Designing a nanobody against a DUF736 domain-containing protein

The surface this nanobody covers on its target, a DUF736 domain-containing protein from Hyphomicrobiales, is a stretch of beta strands and their adjoining loops, where acidic and basic side chains lie among aromatic and aliphatic ones. All the structures and binding effects described here are computed predictions, not laboratory measurements.

The target sequence is: MASTLATLSRTENGFRGTLSTLTIKAPIAVLENRTKKDGSDEPDFRVIATKNGFEVGAAWTRTTKTSGKEYISVSLTAPEFGKIFANIAQAPGGKEDEYVMIWNPGEN

The starting nanobody is: EVQLVESGGGVVQPGGSLRLSCAASGFTVGYIGLYWYRQAAGIERELIASISSFGKTRYVDSVKGRFTISRDNSENTMYLQMNSLRAEDTGLYYCARYRNTLPRSPDDDDNAYAYWGQGTLVTVSS

Predicted structure:
Amino acid sequence: MASTLATLSRTENGFRGTLSTLTIKAPIAVLENRTKKDGSDEPDFRVIATKNGFEVGAAWTRTTKTSGKEYISVSLTAPEFGKIFANIAQAPGGKEDEYVMIWNPGEN
Amino acid sequence: EVQLVESGGGVVQPGGSLRLSCAASGFTVGYIGLYWYRQAAGIERELIASISSFGKTRYVDSVKGRFTISRDNSENTMYLQMNSLRAEDTGLYYCARYRNTLPRSPDDDDNAYAYWGQGTLVTVSS
Repeated sequence: MASTLATLSRTENGFRGTLSTLTIKAPIAVLENRTKKDGSDEPDFRVIATKNGFEVGAAWTRTTKTSGKEYISVSLTAPEFGKIFANIAQAPGGKEDEYVMIWNPGEN
Repeated sequence: EVQLVESGGGVVQPGGSLRLSCAASGFTVGYIGLYWYRQAAGIERELIASISSFGKTRYVDSVKGRFTISRDNSENTMYLQMNSLRAEDTGLYYCARYRNTLPRSPDDDDNAYAYWGQGTLVTVSS
């Protein structure tokens, strides 16, 4: 069972919500990197703790190999927890504007 | 409910152009990944172009440089501009959205369910 790290709502420029782990509860924004150049390996989004501006991570839009469907990979890095990987996915229940960040503990 | 209606197909000579439209209802196109597929006779539907929930476009090699996907949020409509058409572009063109538009991982293939339009026929012939 993958753990939910955040609940998110879609915004015009990304997502917004609250990062919640065992010891952390912080408002975050997932913000589109509007200065990214095509072909660059820069992230498509930056993940910011909104109260103090700390950049806690980054995200990339990718496609599945079989169907070409969009998915979003996340890397979070902070002194409090090191480095963890996650995905942003549509929340259970099928509502279009509700999303979750799902911890991916078996990844790099 | 979610509906997609394609239009703009027709008969065109090689080298010609067509613009397909995909009118959506029941959801907002600006927040959902959307897809164009085509189906030639006797062949399964193939993905040819997509636009991500954040506006990033992708194309298969056979149409790259000739086709352009776009959307107009005020009209809730996606478009496919097809230029330099070839005989092999003949087929039935469908727009689609998947029920779960952000799967949990690259291995999440249980999203086979999609909403499709009826298709619009493009015939490229001399």

Residues are numbered sequentially along each chain, not by an antibody scheme. Swaps are always in the binder, and each variant is built on and compared with the best design so far, called the reference.

After F27R, the binder is predicted to match the reference in affinity. This CDR1 position only grazes target E96 with either side chain, so the new positive charge gains no salt bridge. Elsewhere, binder R58 gains a hydrogen bond to the backbone of target T61, and binder N111 stops packing against target K69. The swap is not kept.

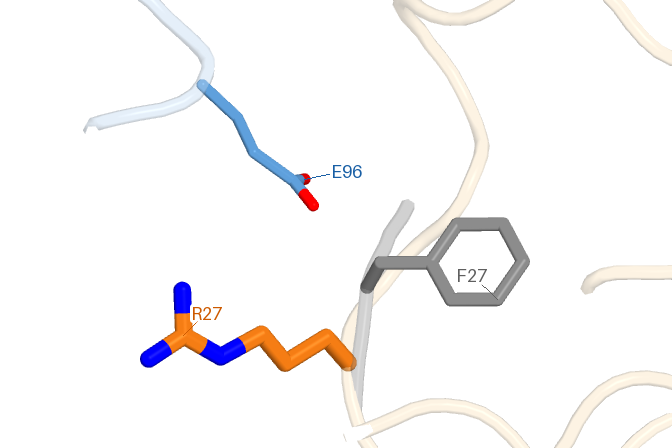
F27R beside target E96, with the old side chain gray, the new one orange and the target blue. Dashes in these pictures mark polar contacts in a single prediction; the text goes by what most predictions agree on, which may be fewer bonds.

With G33Y, predicted binding suffers, and the swap is dropped. The CDR1 glycine lies just within reach of target E70, and the tyrosine version cannot be placed reliably on the target. There may simply be no room for a ring here.

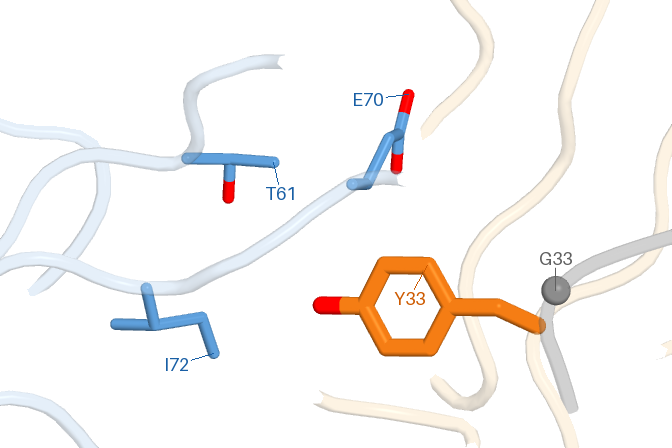
G33Y with target T61, E70 and I72.

Modelled binding strength for K56T+R58K+L102T is lower than for the reference, which stays. In CDR2, K56 forms a salt bridge with target D44, though near the like charge of target K36, and R58 rests on target T63. In CDR3, L102 nestles among target E70, I72, A89 and Y99. The variant has no dependable pose; losing the salt bridge or shortening the leucine could each be responsible.

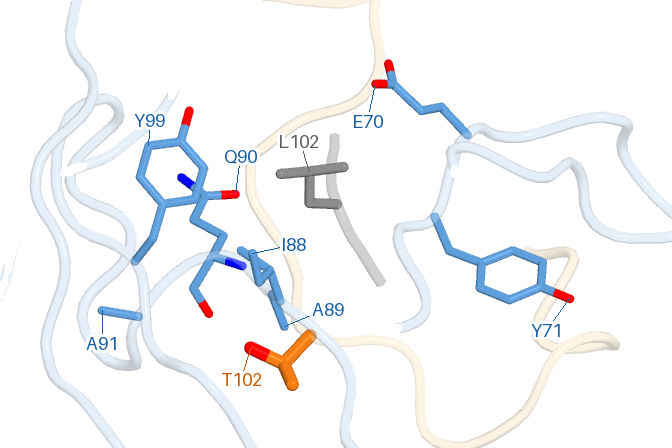
L102T laid onto the earlier design's pose, with target E70, A89, Q90 and Y99 among its neighbours.

Given R99N, the model expects unaltered binding. Both side chains at this CDR3 position merely brush target Q90, suggesting that the arginine contributes little. Binder N111 again loses its packing against target K69, and the reference is unchanged.

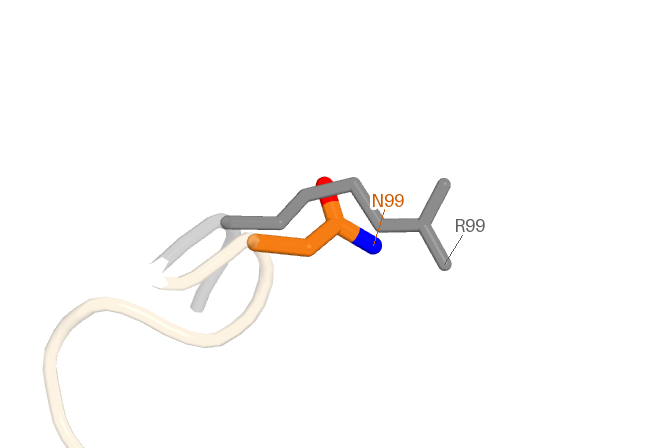
R99N, with no target residue near enough to be drawn.

Predicted affinity for Y98F+N100M+S105T is compromised, so these CDR3 swaps are discarded. In the reference, Y98 lies against target K69, while N100 and S105 only skim target Q90 and T64, respectively. With no trustworthy placement for the variant, the contacts cannot say which swap matters.

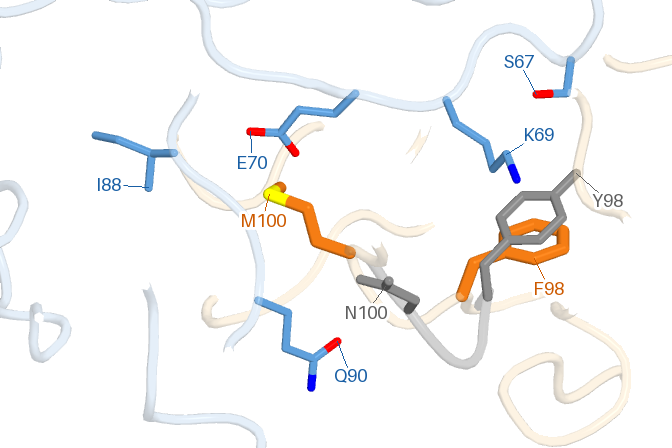
N100M and Y98F laid onto the earlier design's pose, near target S67, K69, E70, I88 and Q90.

Where Y98D is made alone, computed affinity slips, and the tyrosine stays. An aspartate might seem a natural partner for target K69, yet no convincing complex emerges. My inference is that the lysine's long aliphatic stem is better served by a broad ring than by a short carboxylate.

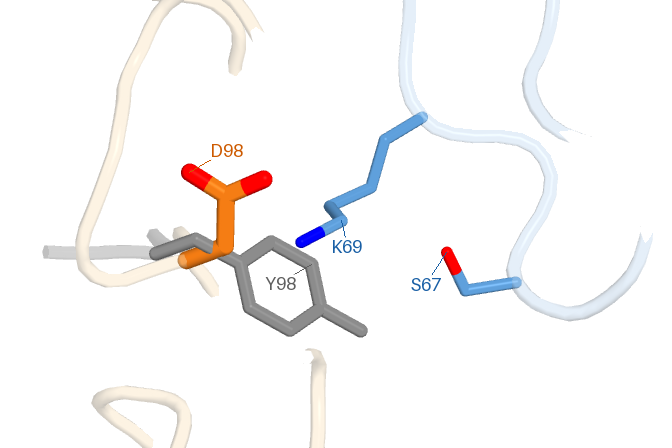
Y98D beside target S67 and K69.

After F27L+Y98L+R99F, the binder is expected to lose affinity, and none of the swaps is kept. Its placement becomes uncertain. Binder positions 27 and 99 have only marginal contacts and tolerate the earlier single swaps, so removing the ring beside target K69 is the likeliest cause, though it is not isolated.

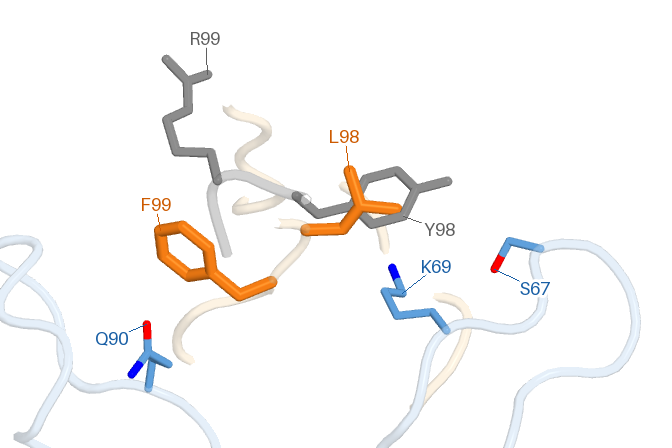
Y98L and R99F with target S67, K69 and Q90.

With F27R+S53F+L102I, modelled binding suffers, leaving the starting design as the reference. In CDR2, S53 hydrogen bonds to target E70 through its hydroxyl and to target R10 and E70 through its backbone. Phenylalanine removes that hydroxyl and adds bulk, while isoleucine changes the shape of the well-packed binder residue 102. Either could explain why the variant finds no settled pose.

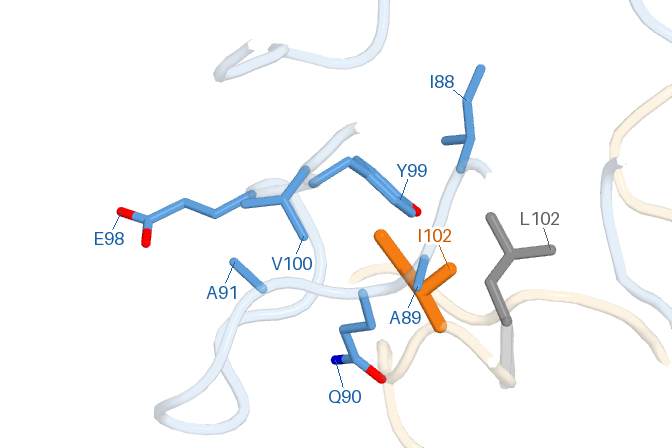
L102I laid onto the earlier design's pose, with target residues including I88, A89, Q90 and Y99.

Predicted binding strength for G30R+Y31F+T101N is higher than for the reference. In CDR1, R30 forms a salt bridge with target E12, where glycine hardly reached target R10, and F31 keeps the ring contact with target R10 while extending to E12. In CDR3, N101 retains the backbone hydrogen bond to target Q90 and adds a bond to target Y99. Binder F54 also picks up target E32. Any of these may contribute, and all three swaps enter the new reference.

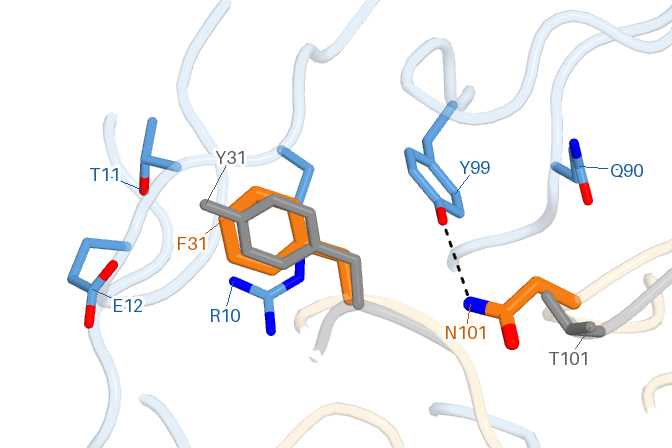
Y31F and T101N with target R10, T11, E12, Q90 and Y99.

Given G26L+R30K+Y98D, the model expects greatly diminished binding, and the set is dropped. Binder G26 is barely in contact with target E96, R30 pairs with target E12, and Y98 leans on target K69. The variant cannot be positioned with confidence. Y98D is already unfavorable alone, though the CDR1 swaps may add to the damage.

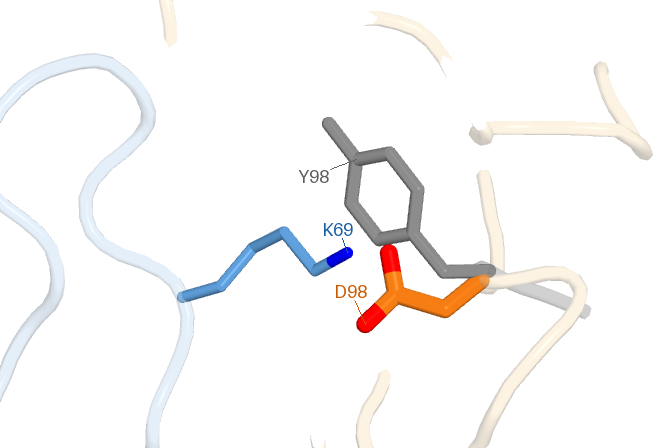
Y98D beside target K69.

Computed affinity for R104Q is unaltered. Glutamine preserves this CDR3 position's packing against target A89, and its backbone gains a hydrogen bond to target N87. Meanwhile binder P103 loses contact with target E70, and binder N111 loses its backbone bond to target K69. The charge seems dispensable, but the reference keeps R104.

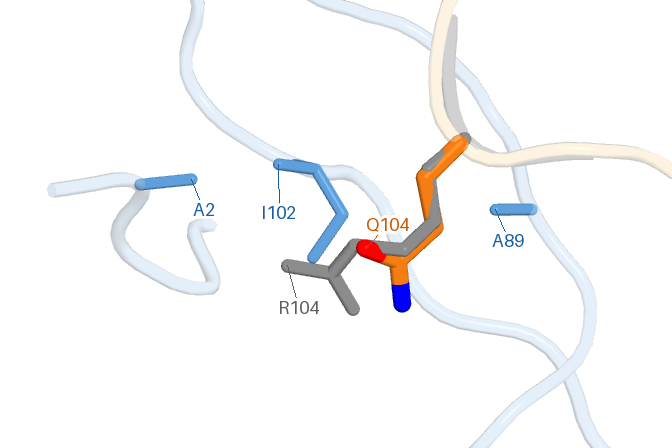
R104Q with target A2, A89 and I102.

Where N100D+L102Y+P103A is made, predicted affinity climbs. The middle of CDR3 sits differently: D100 packs against target Q90 and bonds through its backbone to target K69. Y102 keeps the leucine's contacts with target E70, I72 and Y99 and adds Y71, giving up target I88, A89 and the backbone pairing with Q90. A103 trades the proline's packing against target E70 and Y71 for contact with K69 and a main-chain hydrogen bond with E70, plausibly because alanine has the amide hydrogen that proline lacks.

Elsewhere, binder R58 gains a salt bridge with target E70, binder S53 exchanges its backbone bond to E70 for a side-chain bond to target R10, and binder N111 loses its bond to target K69. The credit cannot be divided, and the three swaps go forward together.

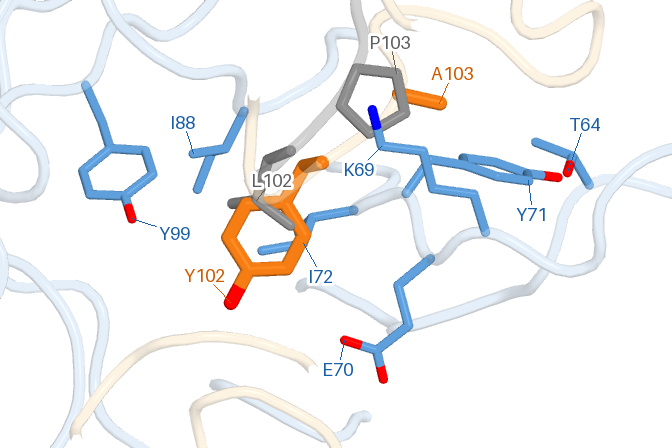
L102Y and P103A with target residues including K69, E70, Y71, I72 and Y99.

After S52L, the binder shows a predicted gain in affinity and becomes the reference. The CDR2 serine scarcely reaches target E70, whereas leucine lies against both T63 and E70 of the target, apparently filling spare room. Its neighbour S53 gains backbone and side-chain hydrogen bonds to target E70 and loses its side-chain bond to target R10. The gain comes despite binder F31 and F54 letting go of target E12 and E32, respectively.

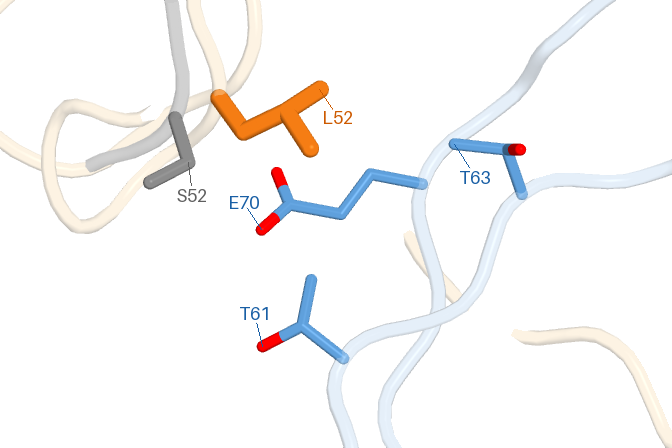
S52L with target T61, T63 and E70.

With T28S, modelled binding is unaffected. The CDR1 threonine makes backbone and side-chain hydrogen bonds to target E96, and serine holds no lasting contact. Those bonds appear to be worth little, perhaps because water replaces them easily. The reference is retained.

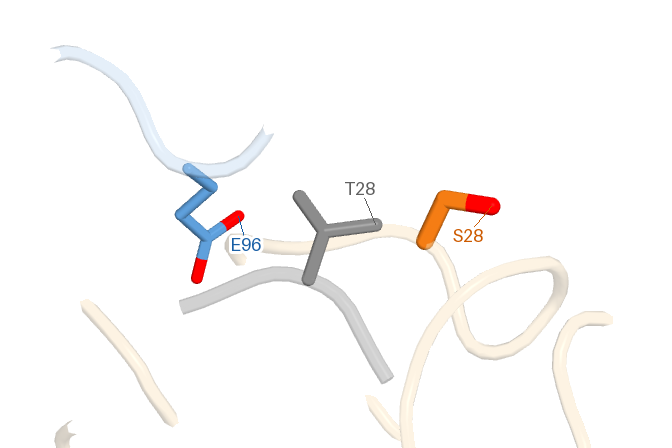
T28S beside target E96.

Computed binding strength for T28S+F31W+A114L is higher than for the reference, and all three swaps are adopted. W31 spreads across target R10, T11, E12 and D97, where phenylalanine covered R10 and D97, and its backbone hydrogen bond moves from target Y99 to R10. S28 again releases target E96, binder R58 leaves target T63, and CDR3 position 114 has no persistent contact before or after. The broader indole is the likeliest cause, although an indirect effect of L114 cannot be excluded.

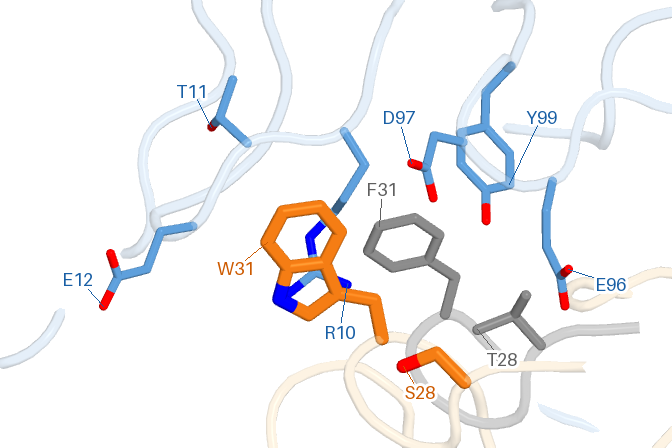
F31W and T28S with target R10, T11, E12, E96, D97 and Y99.

Given W31Y+Y102D+R104D, the model expects sharply diminished binding, so the reference stands. Y31 gives up target T11 and E12. Binder Y102, by now surrounded by target F15, E70, Y71, I72, I88 and Y99, becomes an aspartate that only grazes target K69. D104 loses the backbone bond to target N87, and the salt bridge from binder R97 to target E96 also goes. New contacts elsewhere do not compensate. I suspect position 102 most, since a carboxylate is a poor match for a largely hydrophobic site flanked by a glutamate.

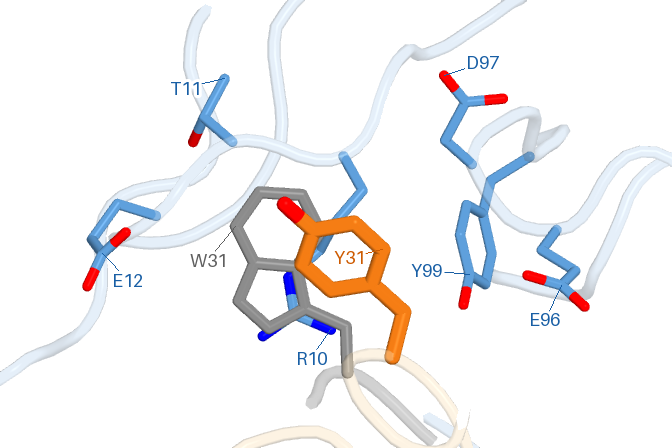
W31Y with target R10, T11, E12, E96, D97 and Y99.

Predicted affinity for W31Y+S53K+D109Y is severely compromised, and the swaps are set aside. No reliable complex is available to inspect. D109 in CDR3 has no stable target contact to lose, which points toward the smaller ring at binder position 31 or the long lysine replacing S53. Despite its complementary charge, lysine may not fit where serine bonds to target E70.

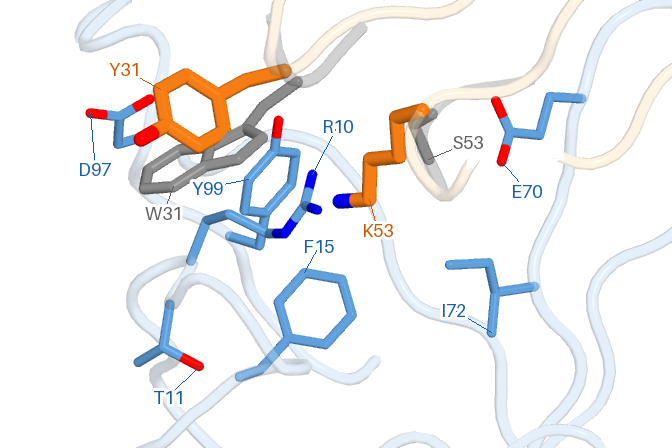
W31Y and S53K laid onto the earlier design's pose, with target residues including R10, F15, E70 and Y99.

Where F27R+Y98T+D108N is made, expected affinity falls steeply, and the reference stays. R27 now forms a salt bridge with target E96, but binder R97 loses its own to that residue. T98 still touches target K69. In CDR3, D108 hydrogen bonds to target T64, T66 and S67, including the backbone of the latter two, whereas N108 makes no sustained contact. A carboxylate probably suits this cluster of hydroxyls and backbone amides better than a neutral side chain, though losing the Y98 ring may also count.

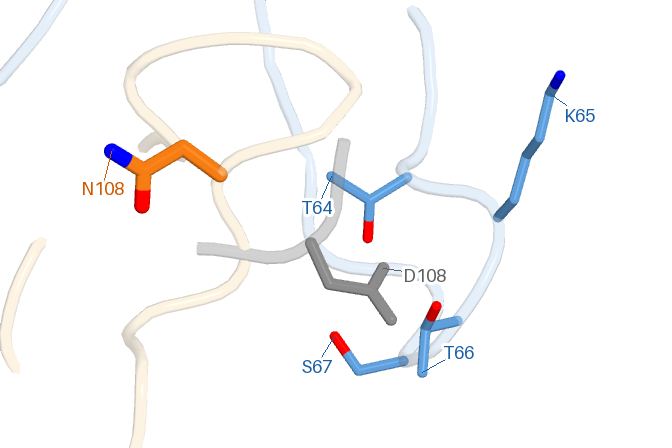
D108N with target T64, K65, T66 and S67.

The best design overall is the one reached with T28S+F31W+A114L. Relative to the start it carries T28S+G30R+Y31W+S52L+N100D+T101N+L102Y+P103A+A114L, and it is predicted to bind far better, with a confidently modelled interface.

Its sequence is: EVQLVESGGGVVQPGGSLRLSCAASGFSVRWIGLYWYRQAAGIERELIASILSFGKTRYVDSVKGRFTISRDNSENTMYLQMNSLRAEDTGLYYCARYRDNYARSPDDDDNAYLYWGQGTLVTVSS

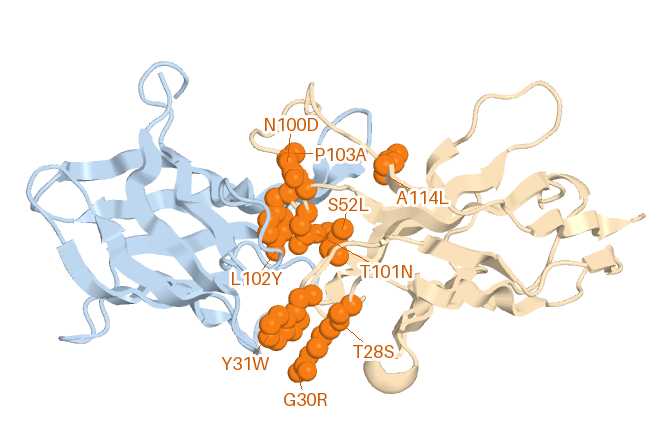
The whole final complex, with the target pale blue, the binder pale orange and side chains that differ from the start as orange spheres.

The predictions favor a binder that engages this target with all three CDRs. They prefer large aromatics at binder positions 31 and 102: tryptophan over target R10 to E12, and tyrosine among target F15, Y71, I72, I88 and Y99. In CDR2 they favor leucine at 52 against target T63 and E70, the only gain isolated by a single swap, beside a small hydrogen-bonding serine at 53. The favored design also retains F54 against target F15 and F45, K56 paired with target D44, R97 paired with target E96, and Y35 and Y98 against target K69. Its CDR3 adds backbone hydrogen bonds from D100, N101, A103 and R104, and offers D108 to target T64, T66 and S67.

Binder positions 27, 28, 99 and 104 tolerate the single swaps tried. The predictions argue against tyrosine at 33 and aspartate at 98 and, less certainly because the swaps come in groups, against bulk at 53, short polar residues at 102 and loss of the charge at 108. An opposite charge nearby on the target is not in itself a reason to give up a side chain that already fits.